Student: A phenylalanine on a loop of CobE, from Hyphomicrobium, sits ringed by side chains from a 63-residue minibinder. How do the two proteins fit together?

The target, CobE: MLVCGIGCRRGTATEDIEAAICLARNAFIRTEDIAVIATETSKANEPGICETAHRLGVTLVSFTTDEFQSVASRILTVSPAALKHKSTPSVAEAAALLAGGANARLLGPRVFNATTTCAFAVVDGDLR

The starting binder: MTFEELEELFDRAMAEGTREALLRFIQAMNAFFEEDQEELTDGQYARIMEMQLAAYRRYAAQQ

The two are predicted to dock like this:
Amino acid sequence: MLVCGIGCRRGTATEDIEAAICLARNAFIRTEDIAVIATETSKANEPGICETAHRLGVTLVSFTTDEFQSVASRILTVSPAALKHKSTPSVAEAAALLAGGANARLLGPRVFNATTTCAFAVVDGDLR
Amino acid sequence: MTFEELEELFDRAMAEGTREALLRFIQAMNAFFEEDQEELTDGQYARIMEMQLAAYRRYAAQQ
């Protein structure tokens, strides 16, 4: 099961989000269907993310910043700004882990473009 | 750090090739980009995208 976590700037176009997903697929050489798109609650109503989920035919789920803290030790990318302000870790990585559950593993650190971050997580059975 | 220093770190990480070295580069690249991407030239942005893809593919190949 491939889980896609997304972080983006407010107002990010659908196409920029799709480009970040394509970048992640190229980086990790993964072409299987995405089972779910996950993000933070502040982004759950972003038209670009919602349209991306609709085009892929998948559910969009969201998590609060408090929930992100429960997976903070499992993320791979820590920004200096997040450390300085004791703020949310990588939204893309944390959202992917929360949506995948306790047995999910990140394929690697989030990818980024100018507007969007994207992370992939898999549930254990898919890595065999 | 300067853009040239980031490129040197990339070269060292790719030469070493371990997940740990690649993650150190990836963390530095993320911090550099987050600090002020608006000051990047189009050429610097394109180079960061090239380094990103190369580093991630090398990282993924370690499994």
């Amino acid at each position: 099961m491939l889980v896609c976590g997304i972080g983006c700037r407010r107002g990010t176009a659908t196409e920029d989000i799709e480009a970040a997903i394509c970048l992640a697929r190229n980086a990790f050489i993964r072409t299987e269907d995405i089972a779910v798109i996950a993000t933070e609650t502040s982004k759950a109503n972003e038209p670009g993310i919602c349209e991306t989920a609709h085009r892929l035919g998948v559910t969009l789920v969201s998590f609060t910043t408090d929930e992100f803290q429960s997976v903070a030790s499992r993320i791979l990318t820590v920004s200096p700004a997040a450390l300085k302000h004791k703020s949310t870790p990588s939204v893309a990585e944390a959202a992917a882990l929360l949506a995948g559950g306790a047995n999910a593993r990140l394929l690697g650190p989030r990818v980024f473009n100018a507007t969007t971050t994207c992370a992939f997580a898999v549930v254990d059975g898919d890595l065999r | 750090m300067t853009f040239e220093e980031l490129e040197e770190l990339f070269d060292r990480a790719m030469a070493e090739g371990t997940r740990e070295a690649l993650l150190r580069f990836i963390q530095a690249m993320n911090a550099f980009f987050e600090e002020d991407q608006e000051e990047l030239t189009d050429g610097q942005y394109a180079r960061i995208m090239e380094m990103q893809l190369a580093a991630y593919r090398r990282y993924a190949a370690q499994q």

Tutor: Every structure and binding outcome here comes from computation, with nothing measured. That residue is target Phe112, surrounded by Met29, Asn30 and Phe33 from the binder's second helix and Ile48, Met49 and Gln52 from its third. The second helix also meets the target loop around Val78, the third reaches the target helix around Ala27, and both touch target Pro109. This binder is our first working design.

Student: With valine in place of Ile48, phenylalanine in place of Tyr56 and leucine in place of Ala60, is the binder stronger or weaker?

Tutor: Weaker, by prediction. All three third-helix positions keep their packing partners, but phenylalanine lacks tyrosine's hydroxyl, and the hydrogen bond to the backbone of target Arg110 disappears. That may contribute, though binder Gln37 also loses its bond to target Arg9.

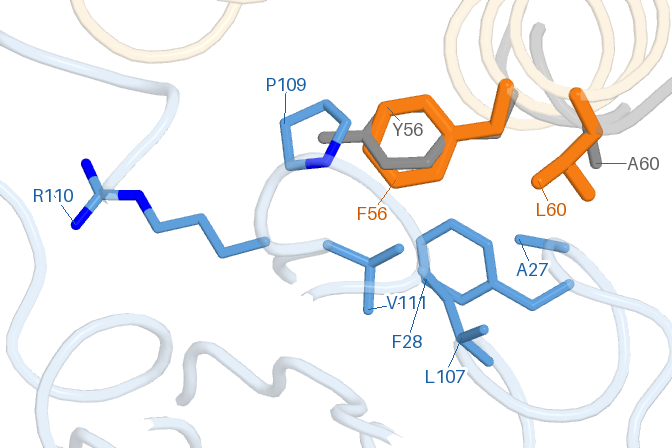
Phenylalanine in place of Tyr56 and leucine in place of Ala60 near target Phe28 and Arg110, with old side chains gray, new ones orange and target residues blue. Only one of the repeated predictions is pictured each time, with dashes for its possible hydrogen bonds; the text counts only contacts that most of the models share.

Student: Are isoleucine in place of Leu23, lysine in place of Glu34 and alanine in place of Gln37 expected to increase affinity?

Tutor: No; a large decrease is expected. The variant has no reliable placement, so only the old contacts are known. Binder Leu23 touches target Pro109, Glu34 bonds to target Ser79, and Gln37 bonds to target Arg9 and Ala114, which an alanine side chain cannot do.

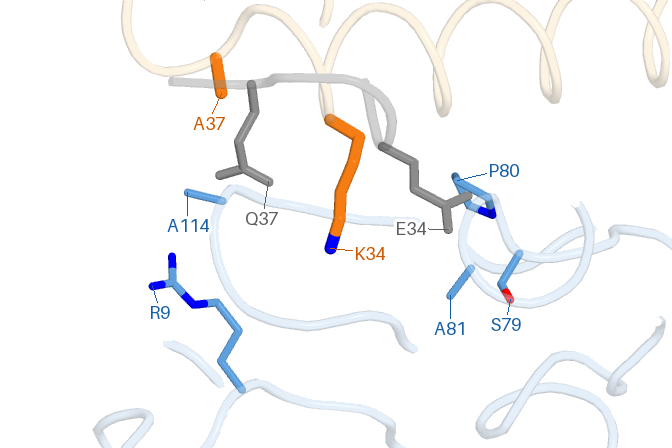
Lysine in place of Glu34 and alanine in place of Gln37, near target Arg9, Ser79 and Ala114.

Student: Does a variant with tyrosine in place of Ala31, tryptophan in place of Glu34 and leucine in place of Tyr45 bind more or less avidly?

Tutor: Less avidly, in the model. Tyr31 still meets target Pro80, while Trp34 trades a hydrogen bond with target Ser79 for contact with Phe112. Leu45 loses both the packing and the backbone bond at target Ala114. Added bulk apparently fails to repay those polar contacts.

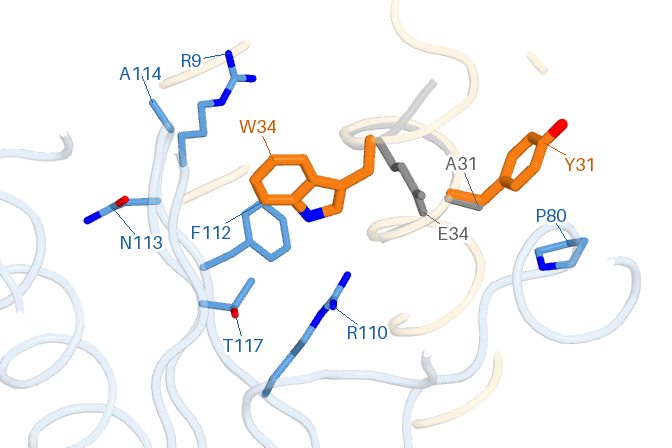
Tryptophan in place of Glu34 and tyrosine in place of Ala31, near target Pro80 and Phe112.

Student: Will valine in place of Gln27 and lysine in place of Glu34 let the binder engage more strongly?

Tutor: No, it is predicted to engage about as strongly, so the working design stays. Val27 only grazes target Val78 and Ser79, giving up glutamine's backbone bond, and Lys34 finds no steady partner. The original bonds to this loop seem dispensable in this setting.

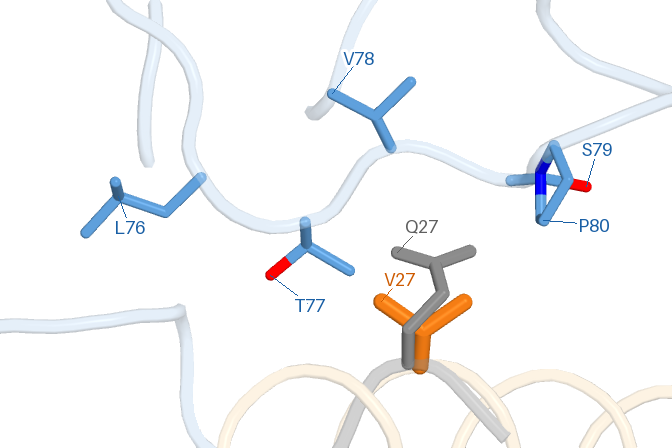
Valine in place of Gln27, beside target Val78 and Ser79.

Student: If we put glycine in place of Ile48 and tyrosine in place of Gln52, do we lose affinity?

Tutor: Yes, predicted affinity falls sharply, and no dependable bound structure emerges. Both original residues lie against target Phe112, and Gln52 also bonds to its backbone. Glycine removes packing and can loosen a helix, while tyrosine may crowd the site; either could be responsible.

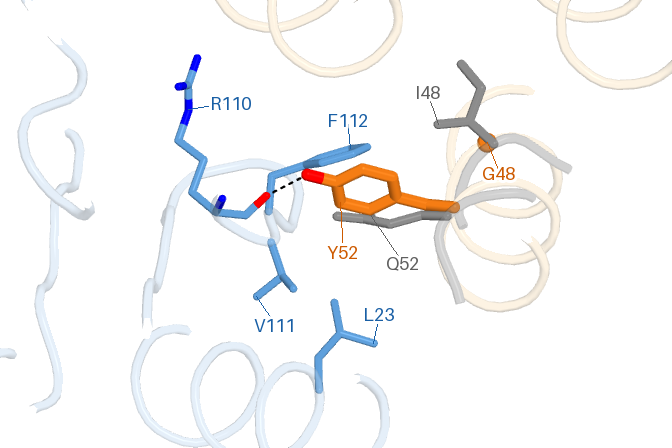
Tyrosine in place of Gln52 and glycine in place of Ile48, near target Val111 and Phe112.

Student: Would glutamine in place of Leu23, tryptophan in place of Met29 and arginine in place of Met49 mature affinity?

Tutor: No, they severely erode computed affinity and leave the binding geometry uncertain. Binder Leu23 originally covers target Pro109, and both methionines flank target Phe112. Polarity, bulk and charge plausibly suit these greasy contacts poorly.

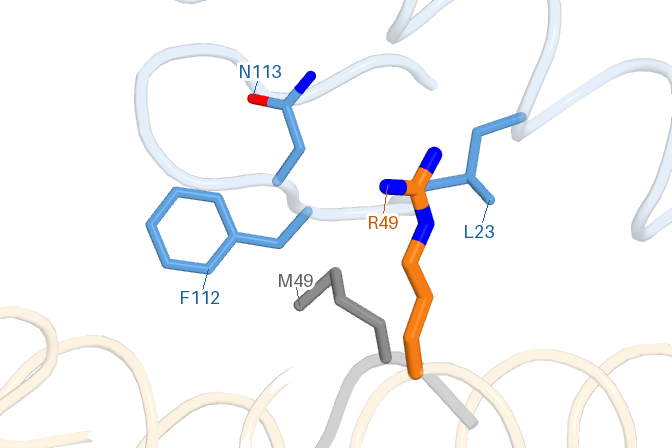
Arginine in place of Met49, near target Leu23, Phe112 and Asn113.

Student: Is the binder stronger or weaker with histidine in place of Glu34, arginine in place of Gln52 and leucine in place of Tyr59?

Tutor: Much weaker, the prediction says, with no trustworthy arrangement to inspect. At stake are Glu34's bond to target Ser79, Gln52's bond to target Phe112 and Tyr59's packing against target Gly108 and Pro109. A larger residue at position 52 is again a suspect, though unproven.

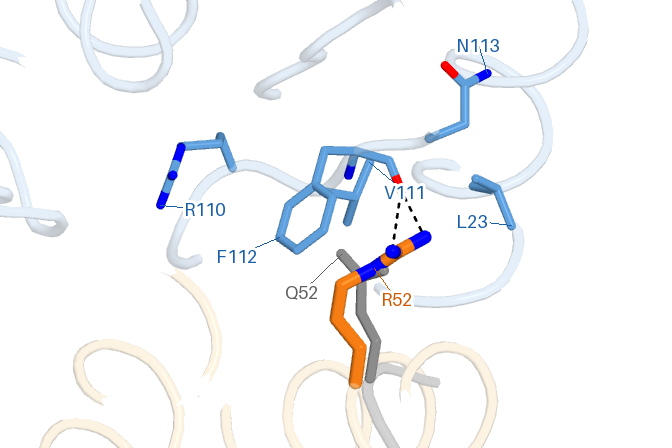
Arginine in place of Gln52, near target Arg110, Val111 and Phe112.

Student: Should we expect higher affinity from aspartate in place of Glu34, histidine in place of Tyr56 and phenylalanine in place of Arg57?

Tutor: Yes, an increase is expected, and this becomes the working design. The shorter Asp34 leaves target Ser79 for a salt bridge with target Arg110. His56 loses contact with that arginine but stays against target Ala27, Phe28, Pro109 and Val111. Phe57 gives up a backbone bond to target Asn26 and rests on target Ile29. The charge pairing is an appealing explanation, but it isn't isolated.

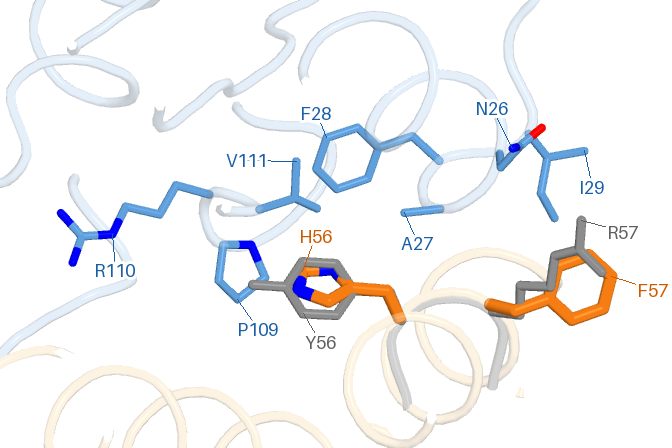
Histidine in place of Tyr56 and phenylalanine in place of Arg57, near target Ala27, Phe28 and Ile29.

Student: With aspartate in place of Glu38 and aspartate in place of Thr41, does it bind less or more avidly?

Tutor: More avidly, as modelled, and both changes carry forward. Neither position, in the second helix and the following loop respectively, steadily touches the target before or after. Binder Gln63 gains a backbone bond to target Leu107, but the local contacts don't explain the gain.

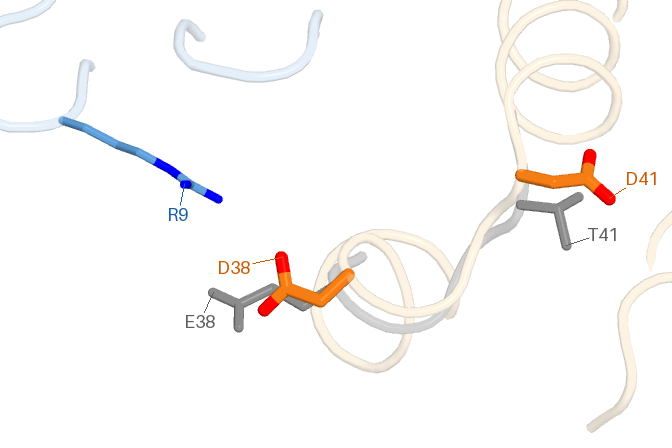
Aspartate in place of both Glu38 and Thr41, with target Arg9.

Student: Will isoleucine in place of Leu23, arginine in place of Asp34 and glutamine in place of Met49 strengthen engagement?

Tutor: No, predicted engagement weakens. Arg34 reaches target Pro80 and the Ala114 backbone but forfeits the salt bridge. Gln49 only brushes target Phe112, and Ile23 shifts from target Pro109 to Leu76. Losing the charge pair and methionine's packing probably outweighs the new contacts.

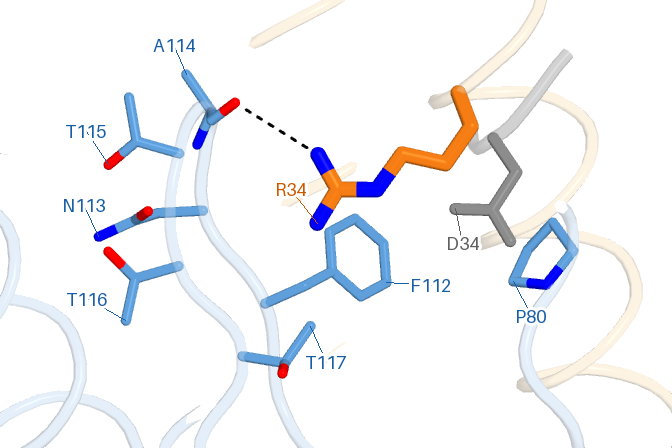
Arginine in place of Asp34, near target Pro80 and Ala114.

Student: Do we lose affinity with isoleucine in place of Gln27 and threonine in place of Gln37?

Tutor: Yes, computed affinity falls. In the working design, Gln27 bonds to the backbone of target Leu76, and Gln37 to target Arg9 and the Ala114 backbone. Ile27 merely skims its loop, and Thr37 has no lasting contact. Since an earlier variant tolerates valine at 27, the shortened reach at 37 may matter more.

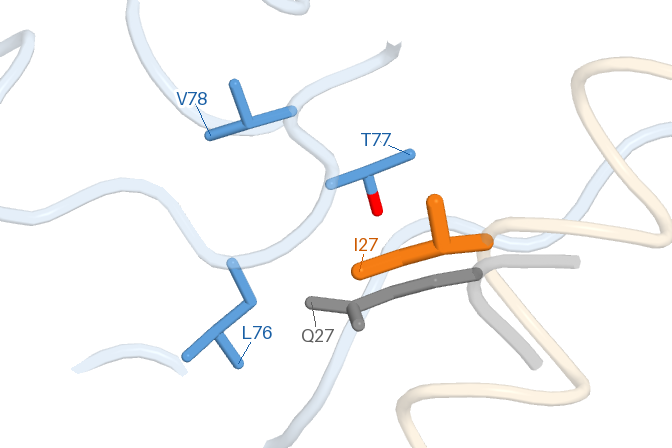
Isoleucine in place of Gln27, beside target Leu76, Thr77 and Val78.

Student: Would phenylalanine in place of Leu23 and asparagine in place of Asp36 count as affinity-maturing?

Tutor: Yes, predicted affinity rises greatly, and both join the working design. Where leucine touches only target Pro109, Phe23 spans target Leu76 and Pro109, a nonpolar pair well suited to a broad ring. Position 36 has no steady contact either way, so the ring is the likelier cause. Elsewhere, binder Met49 gains target Asn113, while binder Tyr59 loses its packing.

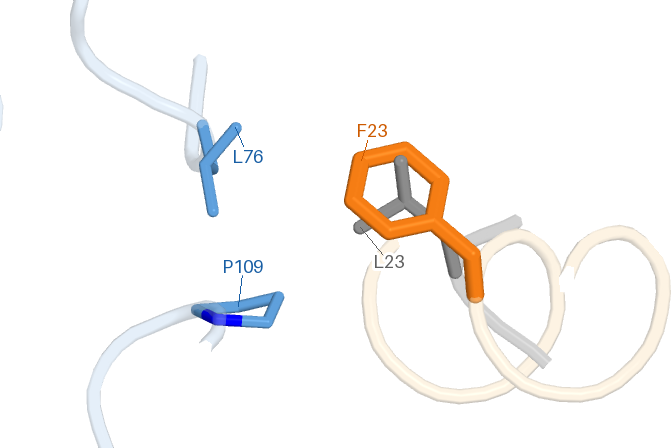
Phenylalanine in place of binder Leu23, near target Leu76 and Pro109.

Student: Is a variant with leucine in place of Phe23, phenylalanine in place of Leu53 and alanine in place of His56 stronger or weaker?

Tutor: Weaker, in the prediction. Ala56 hardly reaches the patch that histidine fills, Phe53 loses contact with the target's Leu23, and binder Asn30 loses its bond to target Arg110. The binder's Leu23 keeps both of the ring's partners, though with a smaller side chain. Poorer filling is a reasonable reading.

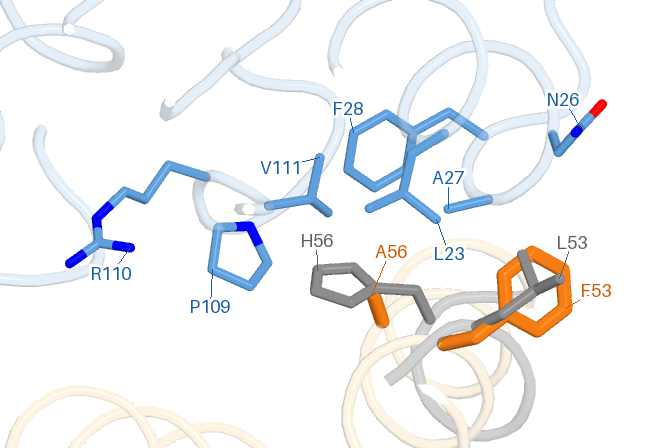
Alanine in place of His56 and phenylalanine in place of Leu53, near target Ala27, Phe28 and Val111.

Student: Are aspartate in place of Asn36 and arginine in place of Phe57 expected to raise affinity?

Tutor: No; little change is expected, and the working design stands. Position 36 still lacks a partner. Arg57 keeps contact with target Ile29 and adds Asn26 and Ala27, including a backbone bond. Neither reverted residue looks essential, which supports Phe23 as the source of the earlier large gain.

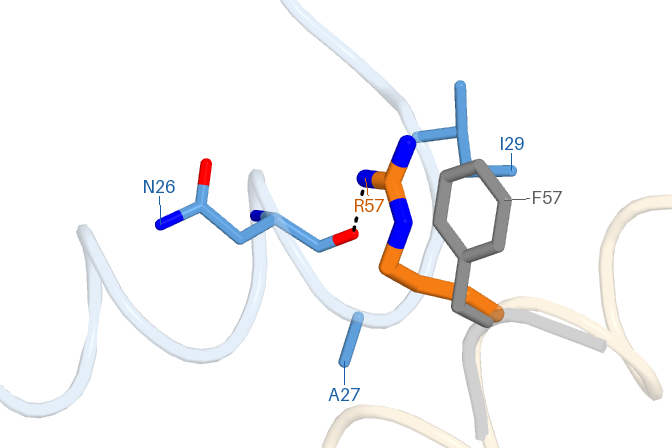
Arginine in place of Phe57, near target Asn26, Ala27 and Ile29.

Student: Does it bind more or less avidly with glutamate in place of Gln52 and isoleucine in place of Leu53?

Tutor: Far less avidly, by computation. Glu52 keeps glutamine's contacts with target Val111 and Phe112, but may pay for burying a charge there. Ile53, branched closer to the backbone, retains target Leu23 while losing target Asn26 and Ala27. The two effects can't be separated.

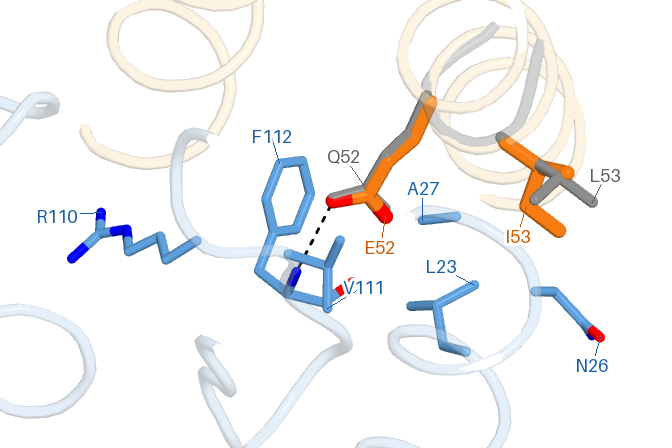
Glutamate in place of Gln52 and isoleucine in place of Leu53, near target Leu23, Ala27 and Phe112.

Student: Will phenylalanine in place of Met49 and alanine in place of Leu53 give a stronger grip?

Tutor: No, a much weaker one is predicted. Phe49 still meets target Phe112 and Asn113, but Ala53 loses leucine's whole hold on the target helix, presumably leaving a gap. Binder Tyr45 also comes away from target Ala114, so the disruption spreads beyond the changed positions.

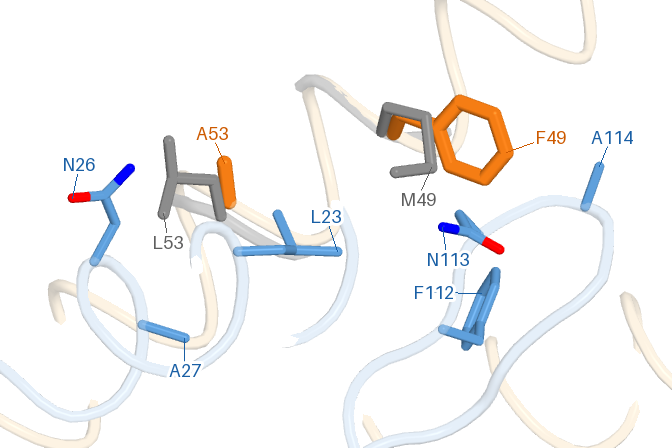
Phenylalanine in place of Met49 and alanine in place of Leu53, near target Leu23, Ala27 and Phe112.

Student: If we put leucine in place of Phe23, glutamate in place of Asp34 and alanine in place of Phe57, is affinity lost?

Tutor: Yes, modelled affinity drops steeply. Glu34 returns to target Ser79 and abandons target Arg110, suggesting that length matters as well as charge. Ala57 loses target Ile29, and binder Leu23 offers less surface to target Leu76 and Pro109. All three may contribute.

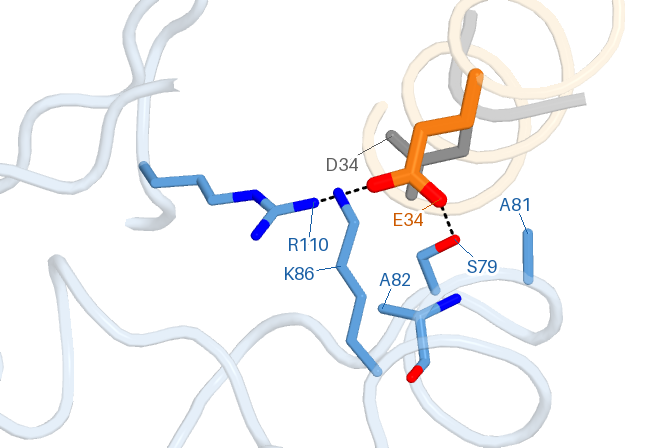
Glutamate in place of Asp34, near target Ser79 and Arg110.

Student: Would glutamate in place of Asn30 and leucine in place of Met49 mature affinity?

Tutor: No, they erode predicted affinity heavily. Glu30 turns a hydrogen bond with target Arg110 into a salt bridge, but binder Asp34 loses its own, as though the acids compete. Position 30 also lets go of target Thr77, and Leu49 makes only glancing contact with target Phe112.

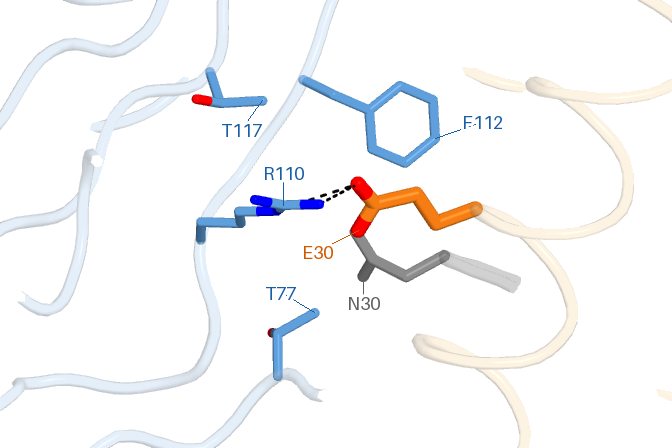
Glutamate in place of Asn30, near target Thr77, Arg110 and Phe112.

Student: With tyrosine in place of Ile26 and leucine in place of Gln27, is the binder stronger or weaker?

Tutor: Far weaker, as predicted. Tyr26 keeps target Pro109 and adds target Thr77, Arg110 and Phe112, with a bond to the arginine's backbone. Leu27 loses the bond to target Leu76, and binder Met49 and Ala60 each shed a contact. The large ring may strain the fit, but the contacts don't readily explain so big a drop.

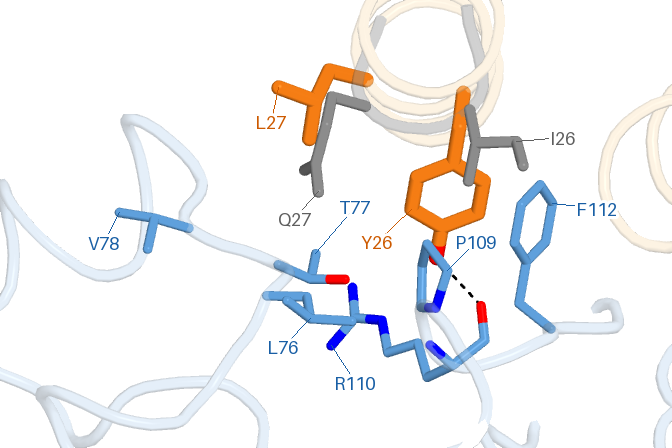
Tyrosine in place of Ile26 and leucine in place of Gln27, near target Leu76, Pro109 and Arg110.

Student: Which design comes out best overall?

Tutor: The working design, predicted to bind far better than the start. It carries phenylalanine in place of Leu23, asparagine in place of Asp36, histidine in place of Tyr56, phenylalanine in place of Arg57, and aspartate in place of Glu34, Glu38 and Thr41.

Its sequence: MTFEELEELFDRAMAEGTREALFRFIQAMNAFFDENQDELDDGQYARIMEMQLAAHFRYAAQQ

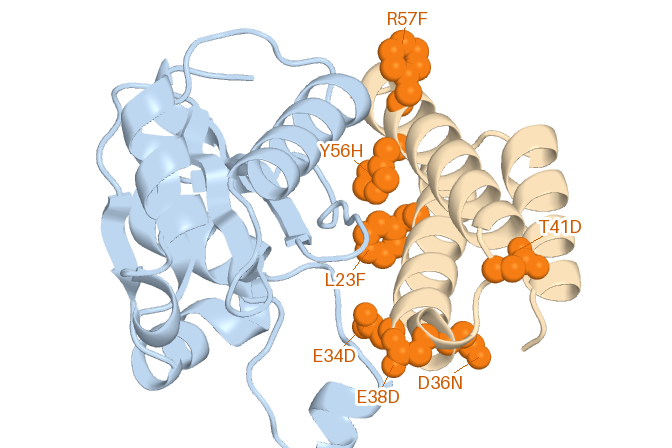
The final complex, with the target pale blue, the binder pale orange and side chains that differ from the start as orange spheres.

Student: What does this target want from a binder?

Tutor: The changes come in groups, so each preference is an inference. The predictions favor enclosing target Phe112 with binder Met29, Phe33, Ile48 and Met49, plus a neutral Gln52 bonding to its backbone. They favor an aromatic ring at binder position 23 across target Leu76 and Pro109, and a short acid at 34, beside a neutral Asn30, to meet target Arg110. Against the target helix they favor leucine at 53 and a ring at 56, while 57 accepts phenylalanine or arginine. Binder Gln37 and Tyr45 secure the edge through bonds to the backbone of target Ala114.

They disfavor charge or extra bulk at 52, polar replacements for Met49, and very small residues at 48, 53 or 56. Nor do they reward extra contacts as such: a new salt bridge or a larger ring seems useful only when the packing and polar bonds around it largely survive.